A minibinder against an ECF sigma-24 subunit from Verrucomicrobiota

The target is an RNA polymerase sigma-24 subunit of the ECF subfamily from Verrucomicrobiota, possibly a single domain of it. The site is a mostly helical surface that mixes nonpolar side chains with charged ones.

Target sequence: MQTALFPSSTLAEFYRFALLLTGNAKSAEEVMAETLTEVESQLSQFRNATSRQAWLATHIRERCLENNKSLPPTAPRLLRDDTDSGTSPEVLQIEAFLLAQRFHTLPEPERSALALFYLDLFKAEEIAEILKMDMHALSDTLGAARDLLRKALQAMRPETNQTS

The binder has 65 residues, forming two helices and an acidic tail.

Starting design: QSRFERFEEEFEEFLELFLELLESGNPDAISKFRRRLEYLAMAPFVERIYADLFDDDDDDDFLRR

Modelled complex:
Amino acid sequence: MQTALFPSSTLAEFYRFALLLTGNAKSAEEVMAETLTEVESQLSQFRNATSRQAWLATHIRERCLENNKSLPPTAPRLLRDDTDSGTSPEVLQIEAFLLAQRFHTLPEPERSALALFYLDLFKAEEIAEILKMDMHALSDTLGAARDLLRKALQAMRPETNQTS
Amino acid sequence: QSRFERFEEEFEEFLELFLELLESGNPDAISKFRRRLEYLAMAPFVERIYADLFDDDDDDDFLRR
Repeated sequence: MQTALFPSSTLAEFYRFALLLTGNAKSAEEVMAETLTEVESQLSQFRNATSRQAWLATHIRERCLENNKSLPPTAPRLLRDDTDSGTSPEVLQIEAFLLAQRFHTLPEPERSALALFYLDLFKAEEIAEILKMDMHALSDTLGAARDLLRKALQAMRPETNQTS
Repeated sequence: QSRFERFEEEFEEFLELFLELLESGNPDAISKFRRRLEYLAMAPFVERIYADLFDDDDDDDFLRR
């Protein structure tokens, strides 16, 4: 384990990013391990990068996109029909699960743009650099991603419109 | 921000326990822990994302942050 290069909080945020892009913990683990190995093999490039965090995000994203070619997107799962409790932790777990599944319906680069935005680690200019686009393109991408995600979540949220 | 700091400390704790669990090689325990880790990682985004997406706040300053 080559975690000595970063504090634990930094690793946790990039693991979360990998999880948002791959949709499962096993893939996120593998991406993180491969990325840390790459850091060690390219240590001088990493140390000389204008932003080490942007360097990491760029390389993690590349690994996630490659991983996703080999692993088909996770099929949506139907919710179980045992929801008698009103405001339990199970509701929050269900919404987090649904969010993860809906996040995988987003195309690239919309998915990466939203993930980077919600991580709150990067200014918009850094996100544009990670995604290799100009600021106008980033603005359009974030707007489109927001609209796509909102529509997907609304269409798949049975408790909002089906109980009345 | 302190709400996210507390949740992030819990997530980091689970991630460290998970790394130790991987060395044990118990596949059933690892699978259960992965599912909990997935939920813990996504939980802080649920509230924020739904508020951003369904707030009906039509401001064009999405990039000001």

All structures and binding effects here are computed, and no binder has been made or tested. Each candidate modifies the working design, the best so far, beginning with a starting design that has no reliable placement on the target. Substituted residues are always the binder's, and the residues they touch are the target's.

1. E12I/Y50L puts an aliphatic side chain in each helix, at positions with no assignable contacts. Against the target, it makes for an essentially unchanged binder in prediction. Its placement stays uncertain, and the starting design is kept.

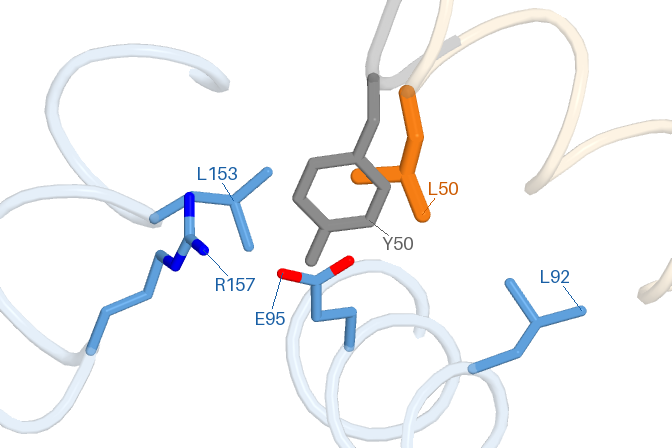
Y50L with target Leu92, Glu95, Leu153 and Arg157; close-ups show old side chains gray, new ones orange and target residues blue. Only one of the repeated predictions is pictured each time, with dashes for its possible hydrogen bonds; a bond that most other predictions lack is treated as absent in the text.

2. A41Q/I49T/R65Y replaces two nonpolar residues of the second helix and the terminal arginine, none with known partners. In simulations of the complex, the variant is predicted to bind less favorably than the working design. Neither has a dependable binding mode, so contacts cannot explain the difference.

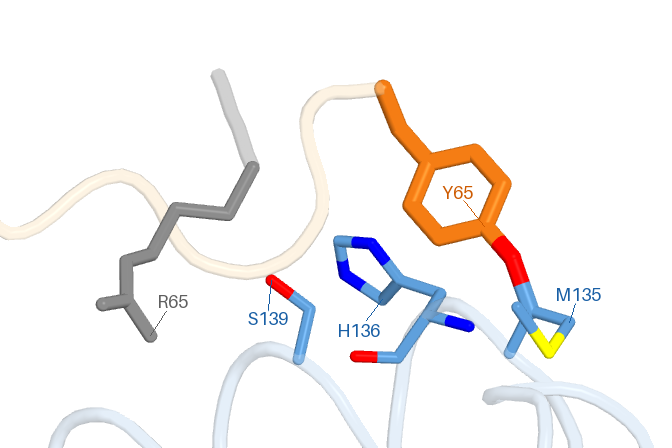
R65Y with target Met135, His136 and Ser139, the old binder laid onto the new pose.

3. E38V/M42Y changes two residues a turn apart in the second helix, again without known partners. Binding to the target rises, per model, and this becomes the working design. The binder now has a defined position, with Val38 against the target's Pro76 and Tyr42 against its Leu20 and Ala100. Trading a charge for nonpolar surface probably suits this hydrophobic patch, though neither substitution is tested alone.

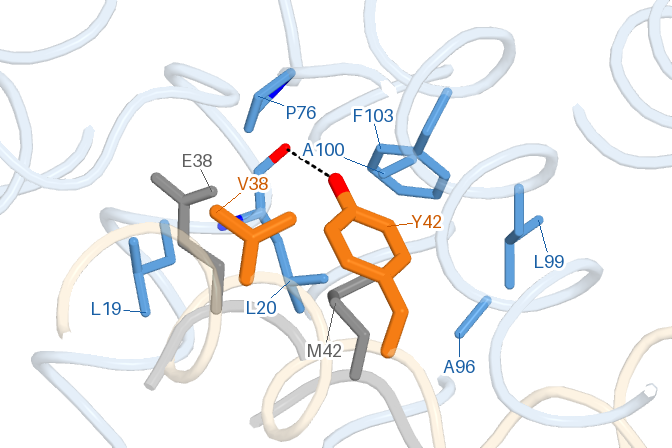
M42Y and E38V with target Leu19, Leu20, Pro76, Ala96 and Ala100.

4. F11V/E12H alters the first helix, where Phe11 lies against the target's Ala12, Arg16 and Leu19, and Glu12 touches its Ser9. The variant's predicted affinity comes out far behind the working design's, and its placement becomes uncertain. Valine may be too short to cover what the ring covers, although His12 could contribute.

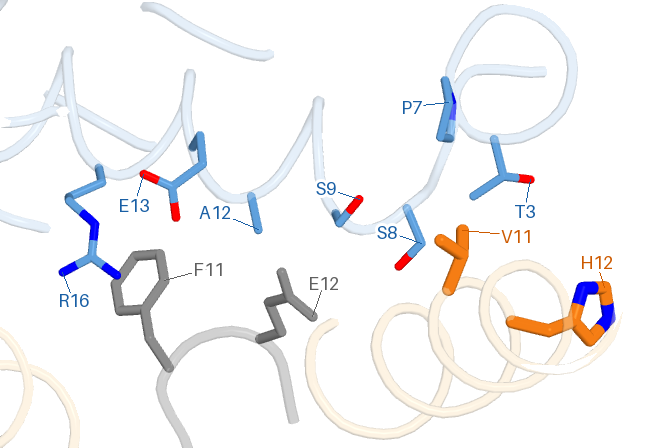
F11V and E12H with target Ser9, Ala12 and Arg16, the variant laid onto the earlier pose.

5. In E8K/Y39K/L40I, the outgoing Glu8 forms a salt bridge with the target's Arg16 while sitting near its like-charged Glu13. Tyr39 touches Gln93, and the Leu40 backbone hydrogen-bonds to Arg16. The set makes for a much worse predicted binder, with no settled orientation. Lys8 would turn attraction to Arg16 into repulsion, one possible cause among three.

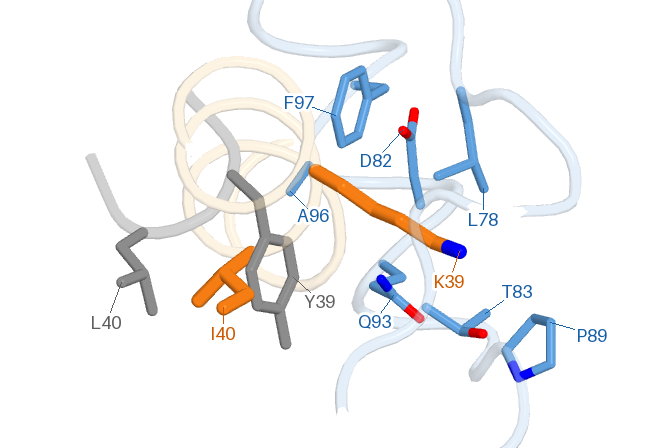
Y39K and L40I with target Asp82, Gln93 and Phe97, the variant laid onto the earlier pose.

6. A41L/D52Q/D59N involves Ala41, which touches the target's Leu19 and makes a backbone hydrogen bond to Arg16. Asp52 hydrogen-bonds to Tyr118 and, through its backbone, to Arg146; Asp59 has no steady partner. In simulations, the variant is expected to bind far less favorably and cannot be placed reliably. Leucine may crowd the space at 41, or the lost acidic groups may matter.

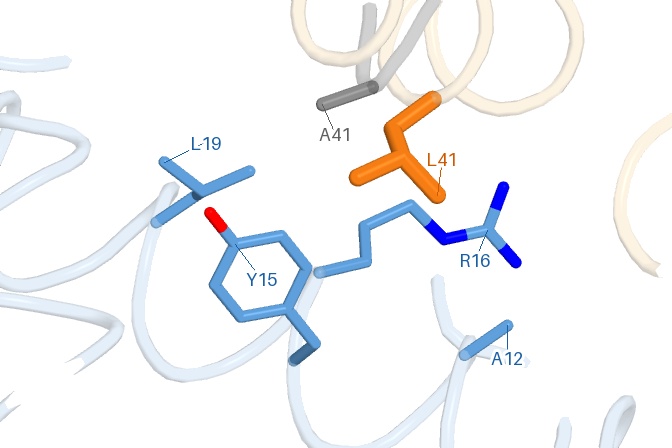
A41L with target Ala12, Tyr15, Arg16 and Leu19.

7. A41Q/Y42L/D52W changes Ala41 beside the target's Leu19, Tyr42 on its Leu20 and Ala100, and Asp52 at its Tyr118. Binding drops sharply, per model, leaving no trustworthy contacts. As in candidate 6, position 41 grows and Asp52 is lost, so either is suspect; the effect of Leu42 cannot be separated here.

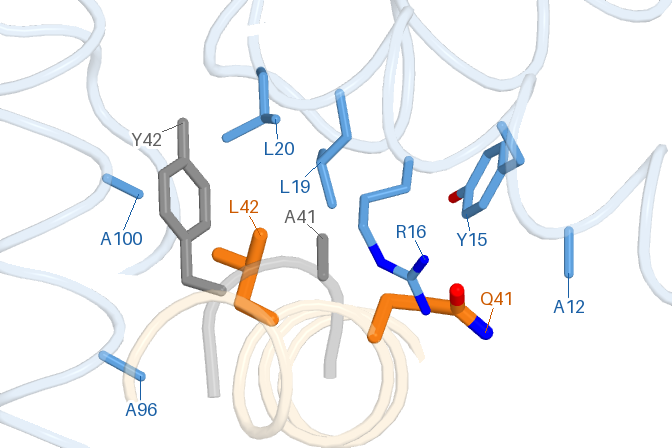
Y42L and A41Q with target Arg16, Leu19, Leu20 and Ala100.

8. E12H/Y39H/L63W replaces residues touching the target's Ser9, Gln93 and Leu142, respectively. Set against the working design, predicted affinity comes out behind, and the arrangement of the complex is unclear. Tryptophan may fit poorly in the tail, but His12 and the loss of Tyr39 also occur in earlier setbacks.

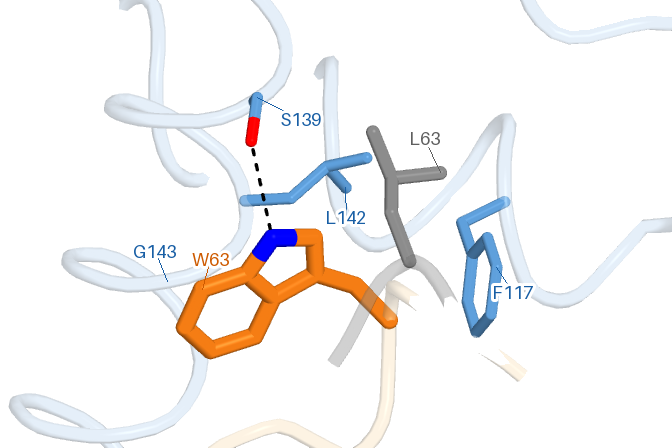
L63W with target Phe117, Ser139 and Leu142.

9. R34N/F45M removes Arg34, which lies along the target's Ala25 and Lys26 and pairs with its Glu29, and Phe45, which meets its Tyr118. The pair makes for a much worse binder in prediction, without a defined pose. Asparagine cannot keep the salt bridge and methionine lacks the ring's flat face; either loss could be responsible.

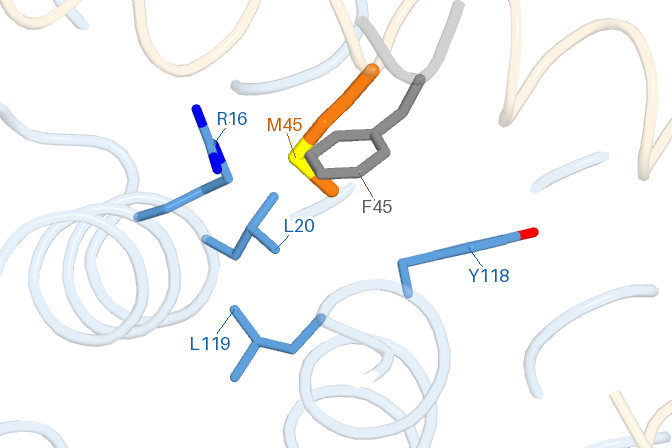
F45M with target Arg16, Leu20 and Tyr118.

10. Y42L/I49V shrinks Tyr42, on the target's Leu20 and Ala100, and Ile49, on its Leu99, Tyr118 and Leu149. In simulations, the variant is predicted to bind about as favorably as the working design, which stays. Leu42 meets Leu19, Ala96 and Ala100, while Val49 gives up only Leu149. Nonpolar contact seems sufficient here, which points to positions 41 or 52 in candidate 7.

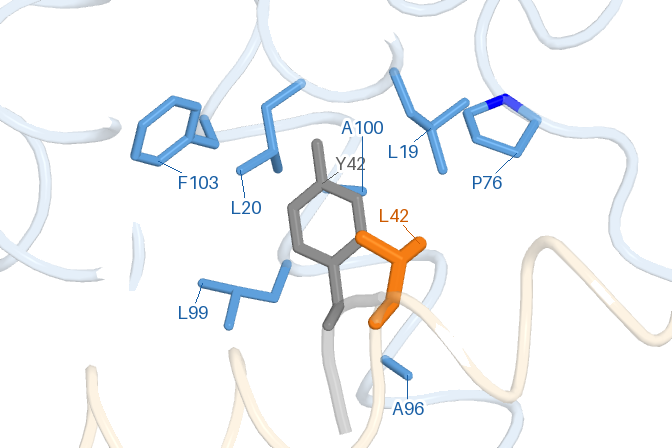
Y42L with target Leu19, Leu20, Ala96 and Ala100.

11. A41E/Y50H/F62I changes Ala41 by the target's Arg16 and Leu19, Tyr50 against its Arg157, and Phe62 against its Phe117 and Leu142. Binding falls steeply, per model, and the binder has no clear placement. A nearby arginine does not rescue this glutamate-bearing variant: crowding at 41 may be the trouble, or the changed aromatic contacts.

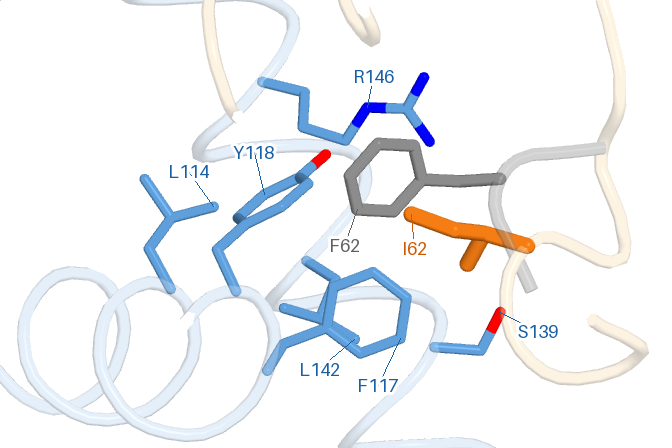
F62I with target Phe117, Tyr118 and Leu142.

12. F11E/L15M/A41E alters three residues facing one target helix: Phe11 at Ala12, Arg16 and Leu19, Leu15 at Ala12 and Tyr15, and Ala41 at Arg16 and Leu19. Predicted affinity comes out far behind, with the orientation unresolved. Burying two carboxylates against a partly nonpolar surface is probably costly.

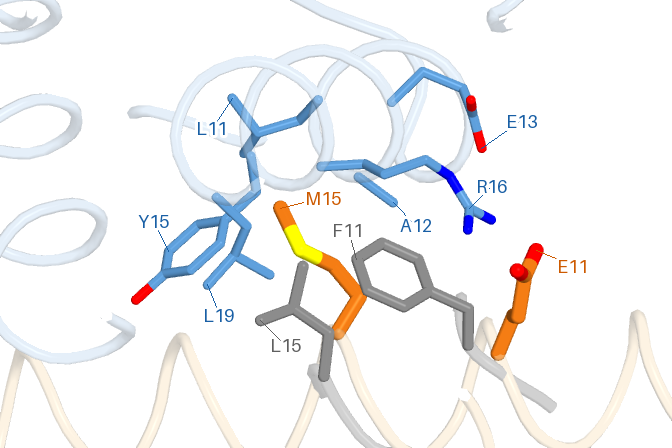
F11E and L15M with target Ala12, Tyr15, Arg16 and Leu19, the variant laid onto the earlier pose.

13. L15S/R34P/L63Q replaces Leu15 on the target's Ala12 and Tyr15, Arg34 paired with its Glu29, and Leu63 on its Leu142. This makes for a far worse predicted binder that cannot be positioned with confidence. Two hydrophobic contacts turn polar, and proline both removes the salt bridge and may distort the helix.

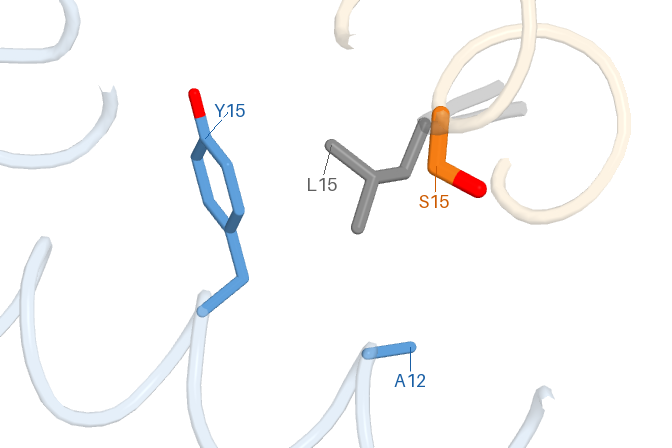
L15S with target Ala12 and Tyr15, the variant laid onto the earlier pose.

14. L15F/F18L/F33A changes Leu15 on the target's Ala12 and Tyr15, Phe18 against its Glu29, and Phe33, which has no steady target contact. In simulations, the variant is predicted to bind far more favorably and becomes the working design. Phe15 adds the target's Leu11, Leu18 keeps Glu29, and Ala33 makes no lasting contact. The binder also shifts: its Phe11 gains Tyr15, Val38 gains Leu19, and Glu12 hydrogen-bonds to the Ser9 backbone, while Tyr39, Ala41 and Tyr42 each lose a contact. The larger ring at 15 and the smaller side chains at 18 and 33 may together seat the helices better.

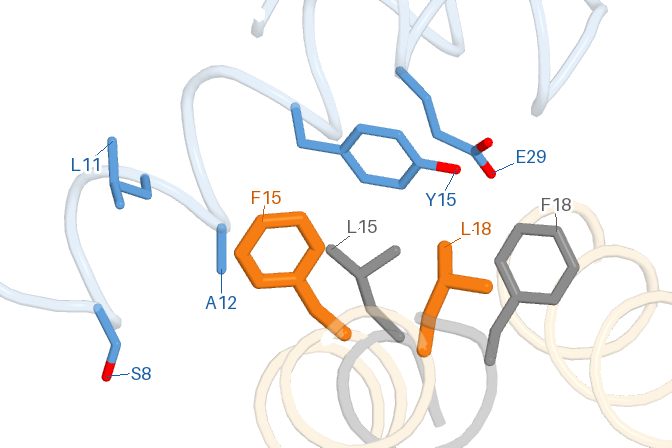
L15F and F18L with target Leu11, Ala12, Tyr15 and Glu29.

15. P44L/V46Y/L63F replaces Pro44, without a steady partner, Val46 on the target's Ala96, Leu99 and Ala100, and Leu63, now on its Met135, Leu138 and Ser139. Binding rises, per model, and all three are carried forward. Leu44 reaches Arg16, Tyr46 spans Leu92, Glu95, Ala96 and Leu99, and Phe63 keeps Met135 and Ser139. The binder's Arg3 and Phe7 also gain Leu92, while Tyr50 loses Glu95. Wider coverage and a helix freed of proline are both plausible reasons.

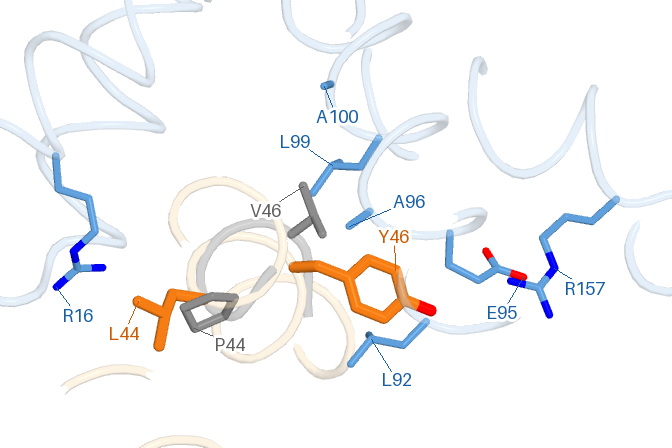
V46Y and P44L with target Arg16, Leu92, Glu95, Ala96 and Leu99.

16. F4Y/F11Y adds hydroxyls to Phe4, which has no steady partner, and Phe11, which covers the target's Ala12, Tyr15, Arg16 and Leu19. Predicted affinity comes out about even, so the working design stays. Tyr4 only grazes Arg16. Tyr11 hydrogen-bonds to the backbone of Ala12 and Arg16 but loses Tyr15 and Leu19, apparently an even exchange.

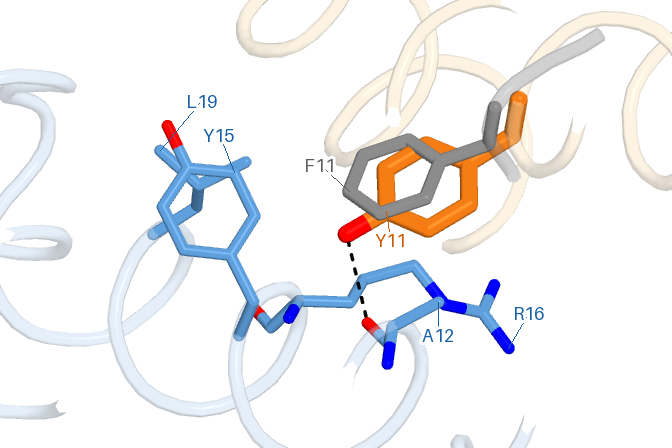
F11Y with target Ala12, Tyr15, Arg16 and Leu19.

17. E12V/A41S changes Glu12 at the target's Ser9 and Ala41 against its Arg16 and Leu19. The pair makes for a roughly unchanged binder in prediction and is not kept. Val12 still touches Ser9, and Ser41 retains Leu19. Position 12 seems not to need its charge, and serine is probably small enough for position 41.

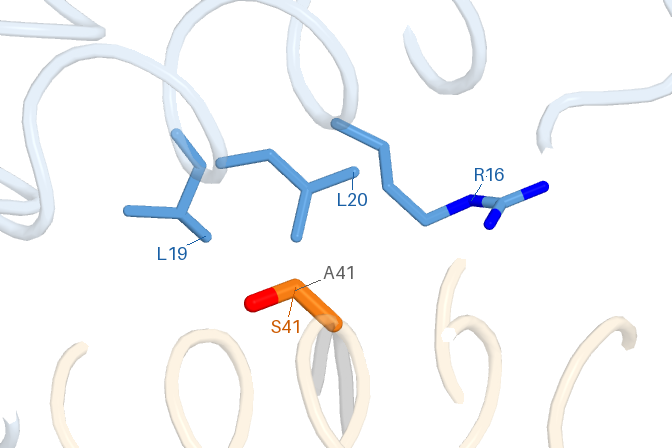
A41S with target Arg16, Leu19 and Leu20.

The best design overall is candidate 15, carrying L15F/F18L/F33A/E38V/M42Y/P44L/V46Y/L63F. It is predicted to bind far better than the start, through a confidently modelled interface.

Final design: QSRFERFEEEFEEFFELLLELLESGNPDAISKARRRLVYLAYALFYERIYADLFDDDDDDDFFRR

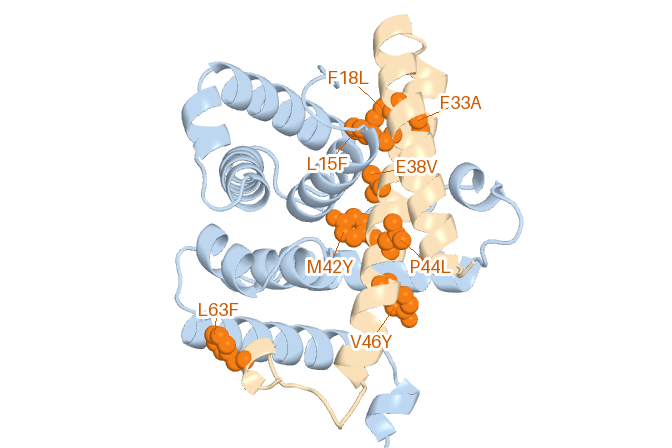
The final complex, with the target pale blue, the binder pale orange and side chains that differ from the start as orange spheres.

The predictions favor broad nonpolar coverage of this target. On the binder's first helix, that means aromatic rings at 11 and 15, over the target's Leu11, Ala12, Tyr15 and Leu19. On the second, it means valine at 38, a small residue at 41, and hydrophobic side chains at 42, 45, 46 and 49, facing the target's Leu20, Ala96, Leu99, Ala100 and Tyr118. Leucine appears tolerated at 42, though the final Tyr42 also hydrogen-bonds to the target's His104. In the tail, Phe62 and Phe63 cover the target's Phe117, Leu142 and Met135.

Polar contacts complete the modelled interface: the binder's Arg34, Arg35 and Arg48 pair with the target's Glu29, Asp82 and Asp120, and its Asp52 hydrogen-bonds to Tyr118. The predictions disfavor large side chains at 41, losing the ring at 11, polar residues at 15 or 63, and removing Arg34 or Asp52. Every candidate combines substitutions, so each of these preferences is an inference.